Client: How does a nanobody grip a site where hydrophobic side chains and loop prolines sit among charged residues? The target is a bacterial cupin type-2 domain-containing protein.

Target sequence: MAHPYRLVTSRARIPVPGGKLIEELFGRVNTGTEGFSLAHMVAPPGWSEPAQTPSFGELTLVIRGRVRAEIAGETVDVSAGQALWTEPDQRVRYSNPFDEESEYFALCIPAFAPDLARRDAE

Starting nanobody: QVQLVESGGGSVQAGGSLRLSCAASGSISSFLIMAWFRQAPGKGREGVAVISFYTFYADAVKGRFTISQDNAKNTLYLQMNSLKPEDTAMYYCAATKKLTDVDELPDPEEYDYWGQGTQVTVSS

In silico complex, binder last:
Amino acid sequence: MAHPYRLVTSRARIPVPGGKLIEELFGRVNTGTEGFSLAHMVAPPGWSEPAQTPSFGELTLVIRGRVRAEIAGETVDVSAGQALWTEPDQRVRYSNPFDEESEYFALCIPAFAPDLARRDAE
Amino acid sequence: QVQLVESGGGSVQAGGSLRLSCAASGSISSFLIMAWFRQAPGKGREGVAVISFYTFYADAVKGRFTISQDNAKNTLYLQMNSLKPEDTAMYYCAATKKLTDVDELPDPEEYDYWGQGTQVTVSS
């Protein structure tokens, strides 16, 4: 009989440079999930990453601090309690240019994979 | 157990291009980190490019080489452009399932799975 739910109690830490914490709750690494991924993120002050043009849609839900998204020539700052949905195939750059740590969750549909992120070379 | 097999090596004149492939017998999405290494004659094995959540490159290849993967094909790639004689080396595909720090290119000792290598020779 198929199990009607899945409670994740162990996370997969995804190693990255620059002091950013990435922990996958659901996704290709931790649970073998392909339809979506959910990751917990903690980004230090001054953090940034290369721009990307993902094949997935992404929901960014900020718990603490702020996350900046540069998309479609605009700058959007996502504050604690706010959520941002970015459509697939849009060039976006995320950063924390602020002086406090940011804590957020990222949901990708379909699940994150390096080849789907299509990051700019850096 | 997962096996990695490189292909696409060969001889090319300086300024030319090659694309290396690394076919995996198991799903590459189960690895935390995949990488290309190279070993020139008389030298140690050195990191070339790493792919995980982000990509990283050795300074000597930045702007010329691109690491990528295709989960559907279970394949890792290294696109090598503007090749130079100093790029001549045996190129190896590598992977690990364990946590590691990726602030810079990891040491070869941090990788658990290796291919047999494919030779790249760049003539002047």

Consultant: It has to cover the nonpolar surface while accommodating the polar groups. The structures and outcomes here are all computed, and none is measured. Numbering runs sequentially along each chain and follows no antibody scheme.

Client: Is Y54K with T55S, in CDR2, harmful or helpful?

Consultant: Harmful, by prediction, so the starting design remains the incumbent. Binder Tyr54 rests against target Val16, Glu49 and Arg119 and hydrogen-bonds to Glu49, while Thr55 only grazes the target. Lysine could pair with Glu49 but lacks the broad ring. The candidate has no reliable pose, so that explanation is an inference.

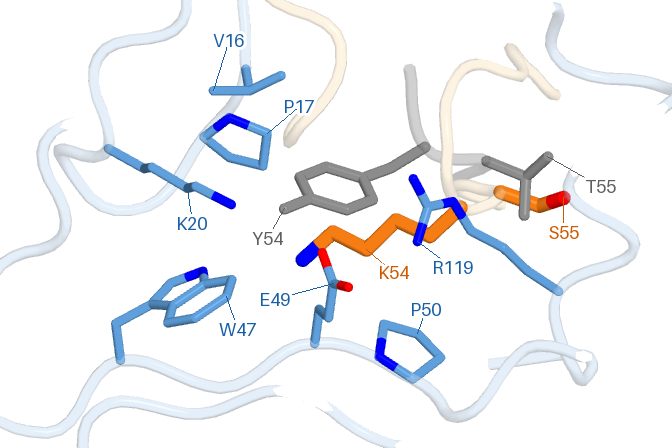
Y54K and T55S overlaid on the earlier pose, with old side chains gray, new ones orange, and target residues including Val16, Glu49 and Arg119 blue. Dashes in these pictures mark polar contacts in a single prediction; the description keeps to bonds found in a majority of the models.

Client: In which direction do S29K, L32Y, Y54F and T55V push binding?

Consultant: Downward, in the model, and the pose becomes uncertain. In CDR1, Ser29 touches target Arg28, and Leu32 meets target Pro15 and Val29. Lysine may repel that arginine, while Y54F removes the hydroxyl available to Glu49.

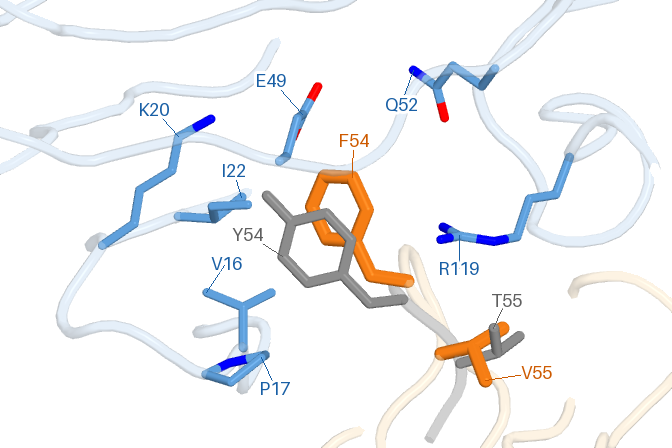
Y54F and T55V with target Val16, Glu49 and Arg119.

Client: Is the candidate with F53V, Y54F, V102L and D103S worth pursuing?

Consultant: No, it is predicted to bind worse. Binder Phe53 nestles among target Val16, Ile22, Met41, Phe112 and Arg119, a mostly hydrophobic cluster that valine probably underfills. With four mutations and no dependable new contacts, none can be singled out.

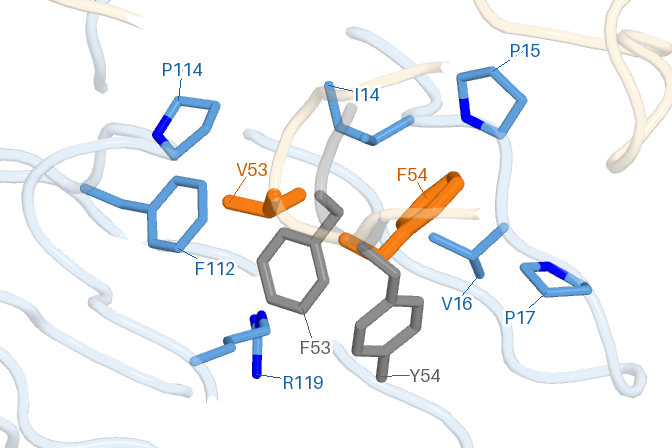
F53V and Y54F overlaid on the earlier pose, near target Val16, Phe112 and Arg119.

Client: Any binding benefit from S52I, F53M, T100D and V102T?

Consultant: None. The set is a predicted liability with no settled pose. Methionine replaces the rigid Phe53 ring with a flexible chain, and threonine adds polarity where CDR3's Val102 lies along target Pro15, Val16 and Pro17. Either might loosen the fit.

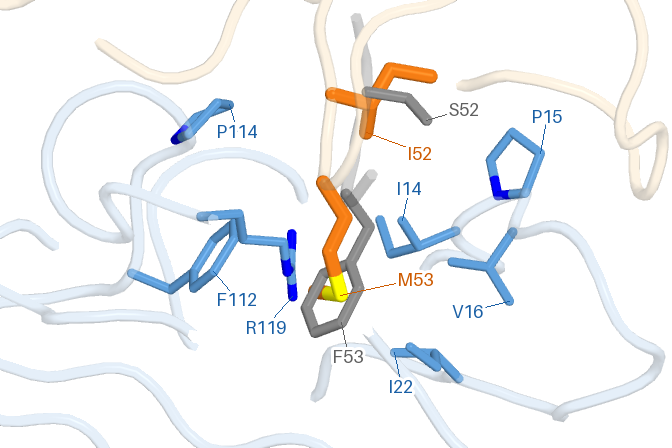
F53M and S52I with target Pro15, Ile22 and Phe112.

Client: Should F53Y with Y54N be considered a gain-of-binding candidate?

Consultant: No, it is expected to lose binding. Its placement is unclear, but tyrosine would bring a hydroxyl into the hydrophobic cluster, and asparagine is probably too short to reproduce Tyr54's contacts.

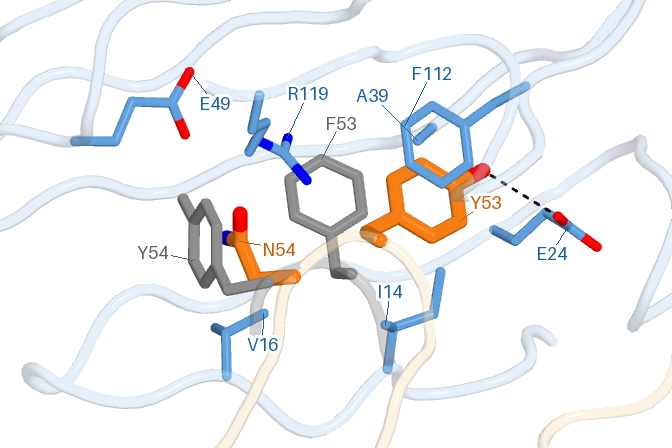
F53Y and Y54N with target Glu49, Phe112 and Arg119.

Client: Does F53L with D103F help or harm?

Consultant: It harms predicted binding and leaves the pose unresolved. Leucine is hydrophobic but lacks a flat aromatic face, which may matter in the cluster. D103F also replaces binder Asp103, which hydrogen-bonds to the backbone of target Gly18.

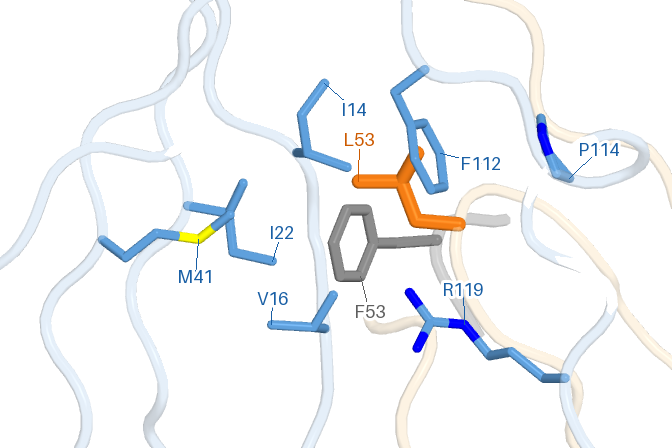
F53L overlaid on the earlier pose, near target Ile22, Met41 and Phe112.

Client: Which way do S29T, F53Y, Y54W and F56I move binding?

Consultant: Downward, as computed. Positions 53 and 54 stay aromatic but grow, and the binder loses the Phe56 ring that covers target Pro17. Exact shape may matter, though there is no trustworthy pose to confirm it.

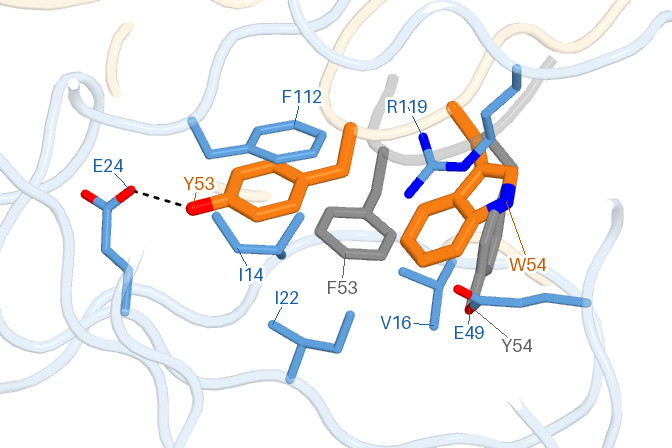
F53Y and Y54W with target Ile22, Glu49 and Phe112.

Client: Is the combination of S29R, I51V, Y54R and L99Y worth pursuing?

Consultant: No, modelled binding is worse and the placement doubtful. The new arginines replace residues touching target Arg28 and Arg119, so repulsion is plausible. The fit of binder Ile51 against target Pro114, and binder Leu99 against target Arg13, may also suffer.

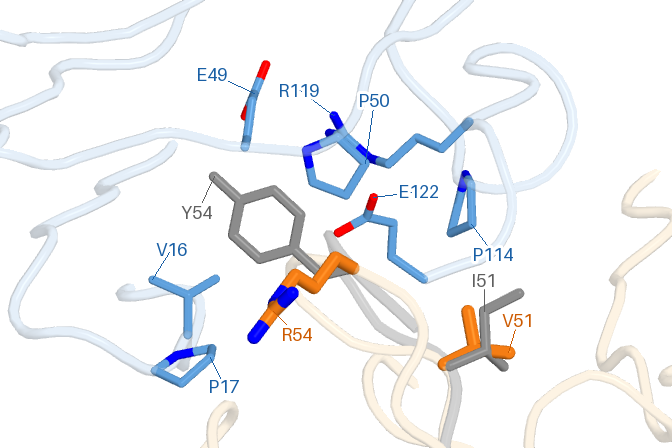
Y54R and I51V overlaid on the earlier pose, near target Glu49, Pro114 and Arg119.

Client: Any benefit from V102K and D103E in CDR3?

Consultant: Yes, a large predicted benefit, and this becomes the incumbent. The contacts don't readily explain it. Lys102 gives up valine's packing and sits near the like-charged target Arg13, while Glu103 loses the bond to Gly18. Elsewhere, binder Glu104 settles against target Pro17, and Phe53 stops packing against Arg119.

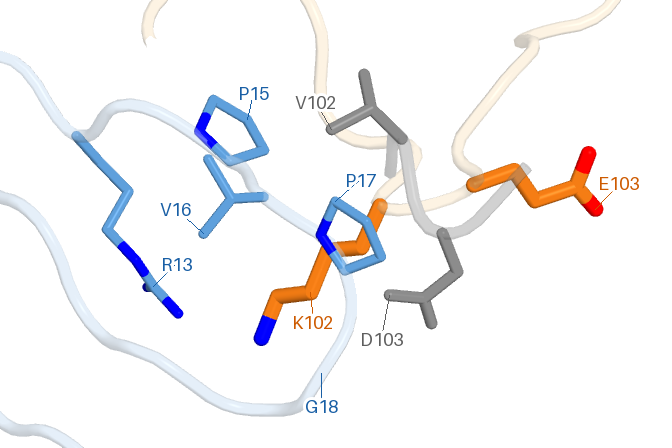
V102K and D103E with target Arg13, Pro15, Pro17 and Gly18.

Client: On that background, does L32F with F53E count as a gain of binding?

Consultant: No, it is a large predicted loss, with no clear pose. Glutamate would put a charge against target Ile22, Met41 and Phe112, where shedding water is probably costly. A ring replacing binder Leu32 might also crowd target Ile14 and Pro15.

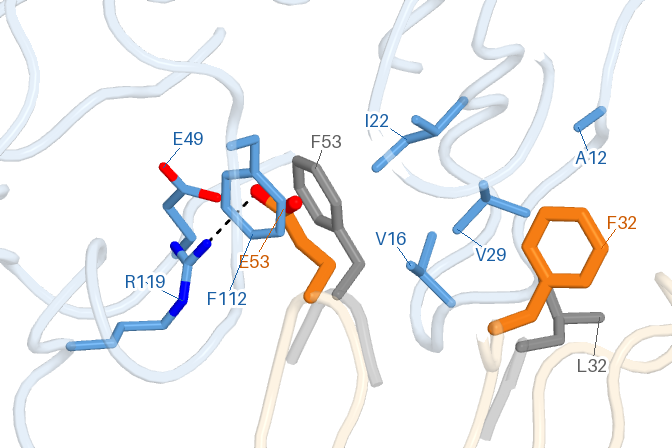
F53E and L32F with target Ile22, Val29 and Phe112.

Client: Is D101I with K102I harmful or helpful?

Consultant: Very harmful, the prediction suggests. Binder Asp101 only brushes target Pro15, and removing Lys102 should ease any repulsion from Arg13, so the old contacts offer no explanation. The new ones are uncertain.

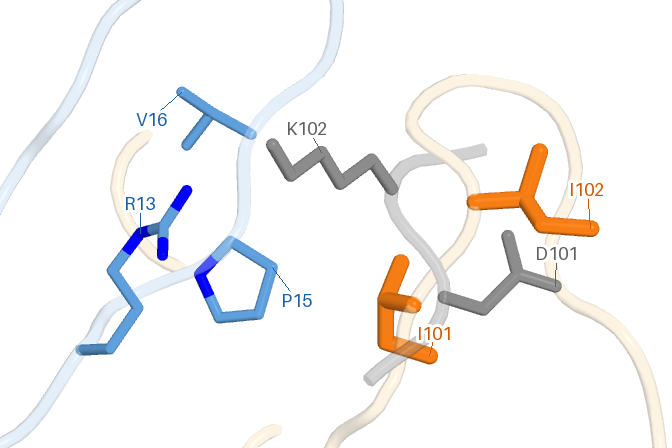
K102I and D101I overlaid on the earlier pose, near target Arg13, Pro15 and Val16.

Client: Where do S52D and Y54Q push binding?

Consultant: Sharply downward in the model, without a convincing pose. The incumbent's Tyr54 hydrogen-bonds to target Lys20 and Glu49. Glutamine can form such bonds but may miss the ring's reach and packing. S52D also adds charge near target Pro114.

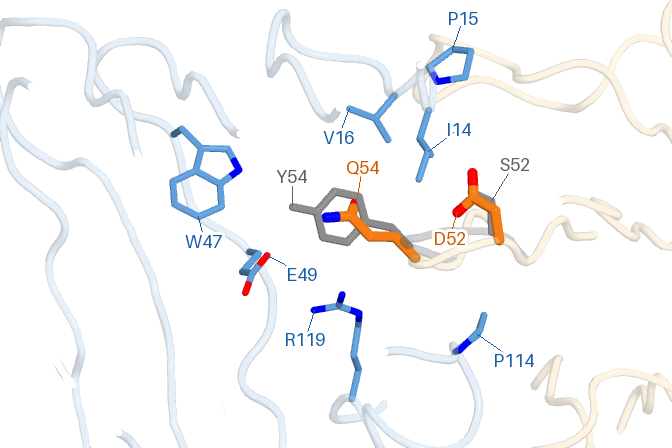
Y54Q and S52D overlaid on the earlier pose, near target Glu49, Pro114 and Arg119.

Client: Is F53W with F56L worth pursuing?

Consultant: No, it is expected to bind far worse, and it cannot be placed reliably. Tryptophan may be too bulky for Phe53's space among target Ile22, Met41 and Phe112, while leucine may cover target Pro17 less well than the Phe56 ring.

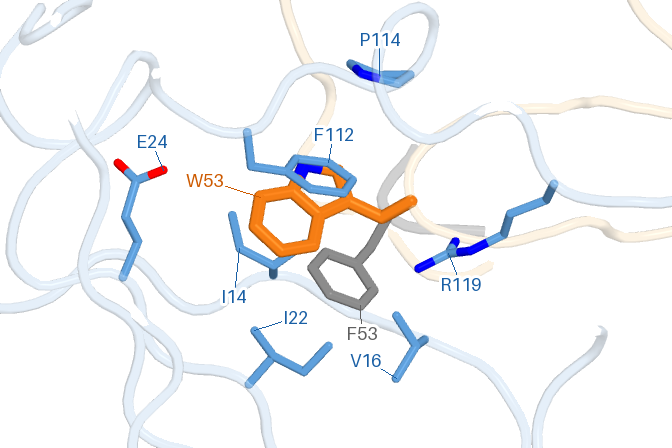
F53W with target Ile22, Phe112 and Arg119.

Client: Any binding benefit from S52Y and Y54E?

Consultant: None. The pair is a serious predicted liability. The new geometry is unresolved, but glutamate could repel target Glu49, and tyrosine may not fit where the binder's small Ser52 skims target Pro114.

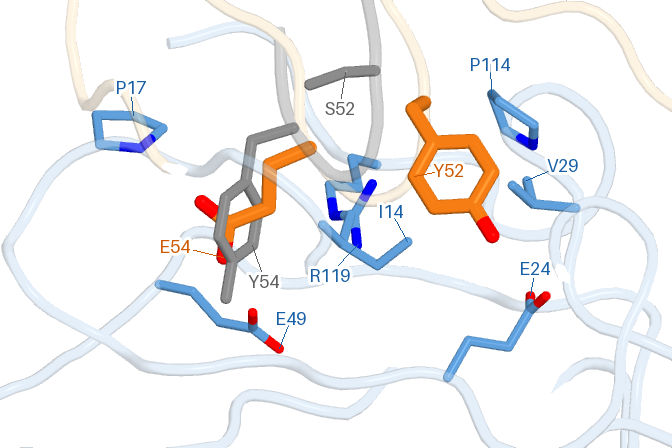
Y54E and S52Y with target Glu49, Pro114 and Arg119.

Client: Should M34K with E104K be considered a gain-of-binding candidate?

Consultant: Yes, it gains predicted binding and becomes the incumbent. Binder position 34 has no lasting target contact before or after, and Lys104 only grazes Pro15 where Glu104 lay against Pro17, so the effect may be indirect. Binder Lys102 now packs against target Arg13, and Phe53 regains its packing with Arg119. In the framework, Gln69 gains a hydrogen bond to target Asp115 as Asn71 loses one.

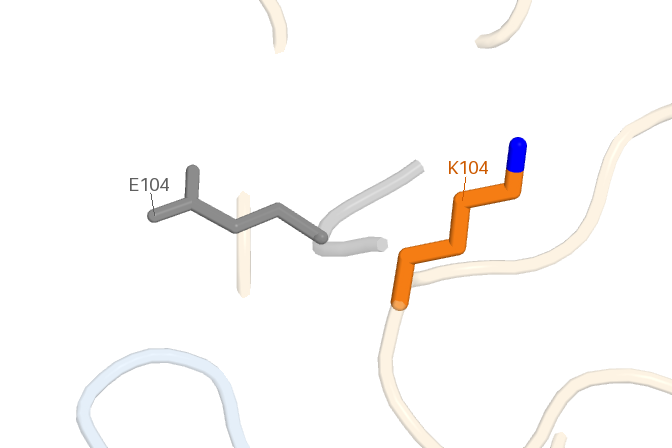
E104K, with the old binder overlaid on the new pose and no target residue close enough to be drawn.

Client: Is adding I33A, K98P, D101A and P106Y harmful or helpful?

Consultant: Helpful, by prediction, so this candidate takes over. Binder Ile33 only brushed target Pro15, the other three positions had no lasting contact, and none of the replacements has one. They may reshape the loops, though none can be credited alone. Binder Ser52 and Phe56 now press against target Pro15, and Tyr54 against Pro17. Meanwhile Phe53 loses its packing with Met41 and Arg119, as does Lys102 with Arg13.

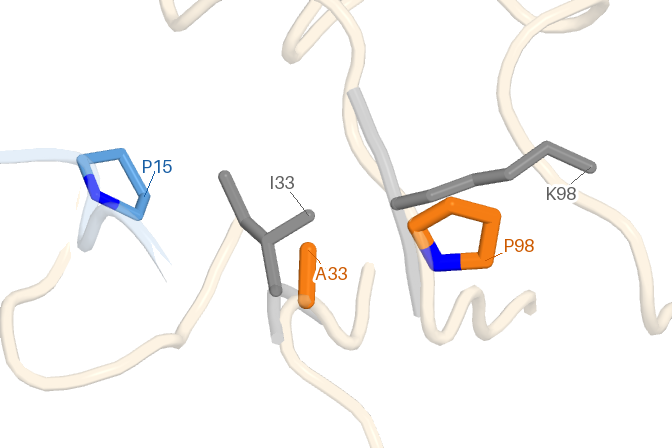
I33A and K98P with target Pro15.

Client: Which design is best overall?

Consultant: That last candidate, which carries I33A, M34K, K98P, D101A, V102K, D103E, E104K and P106Y. It is predicted to bind far better than the start, and its modelled interface is confident.

Final nanobody: QVQLVESGGGSVQAGGSLRLSCAASGSISSFLAKAWFRQAPGKGREGVAVISFYTFYADAVKGRFTISQDNAKNTLYLQMNSLKPEDTAMYYCAATKPLTAKEKLYDPEEYDYWGQGTQVTVSS

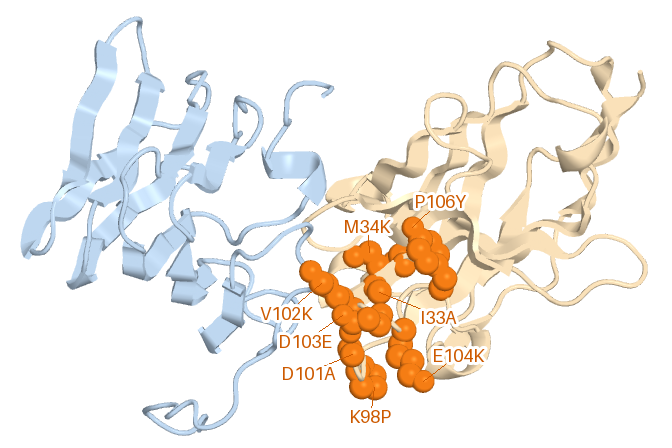
The whole final complex, with the target pale blue, the binder pale orange and the side chains that differ from the start as orange spheres.

Client: So what does this target want from a binder?

Consultant: The predictions favor an aromatic CDR2: Phe53 against target Ile14, Ile22 and Phe112, Tyr54 combining ring packing with a hydrogen bond to Glu49, and Phe56 along Pro15, Val16 and Pro17. Binder Leu32, Leu99 and Leu105 add nonpolar cover around target Pro15, and binder Ile51 covers Pro114.

Polar contacts complete the interface. In the final model, binder Lys102 hydrogen-bonds to the backbone of target Val16 and Gly18, and binder Lys97 to that of Val29. Framework Gln69 and the backbone of Asn71 bond to target Asp115.

The predictions argue against replacing Phe53 or Tyr54, whether with smaller, charged or other aromatic side chains. Every such candidate fares worse, although each carries more than one mutation. They favor keeping that pair and exploring CDR3 and positions with little direct contact, while retaining the lysine at 102.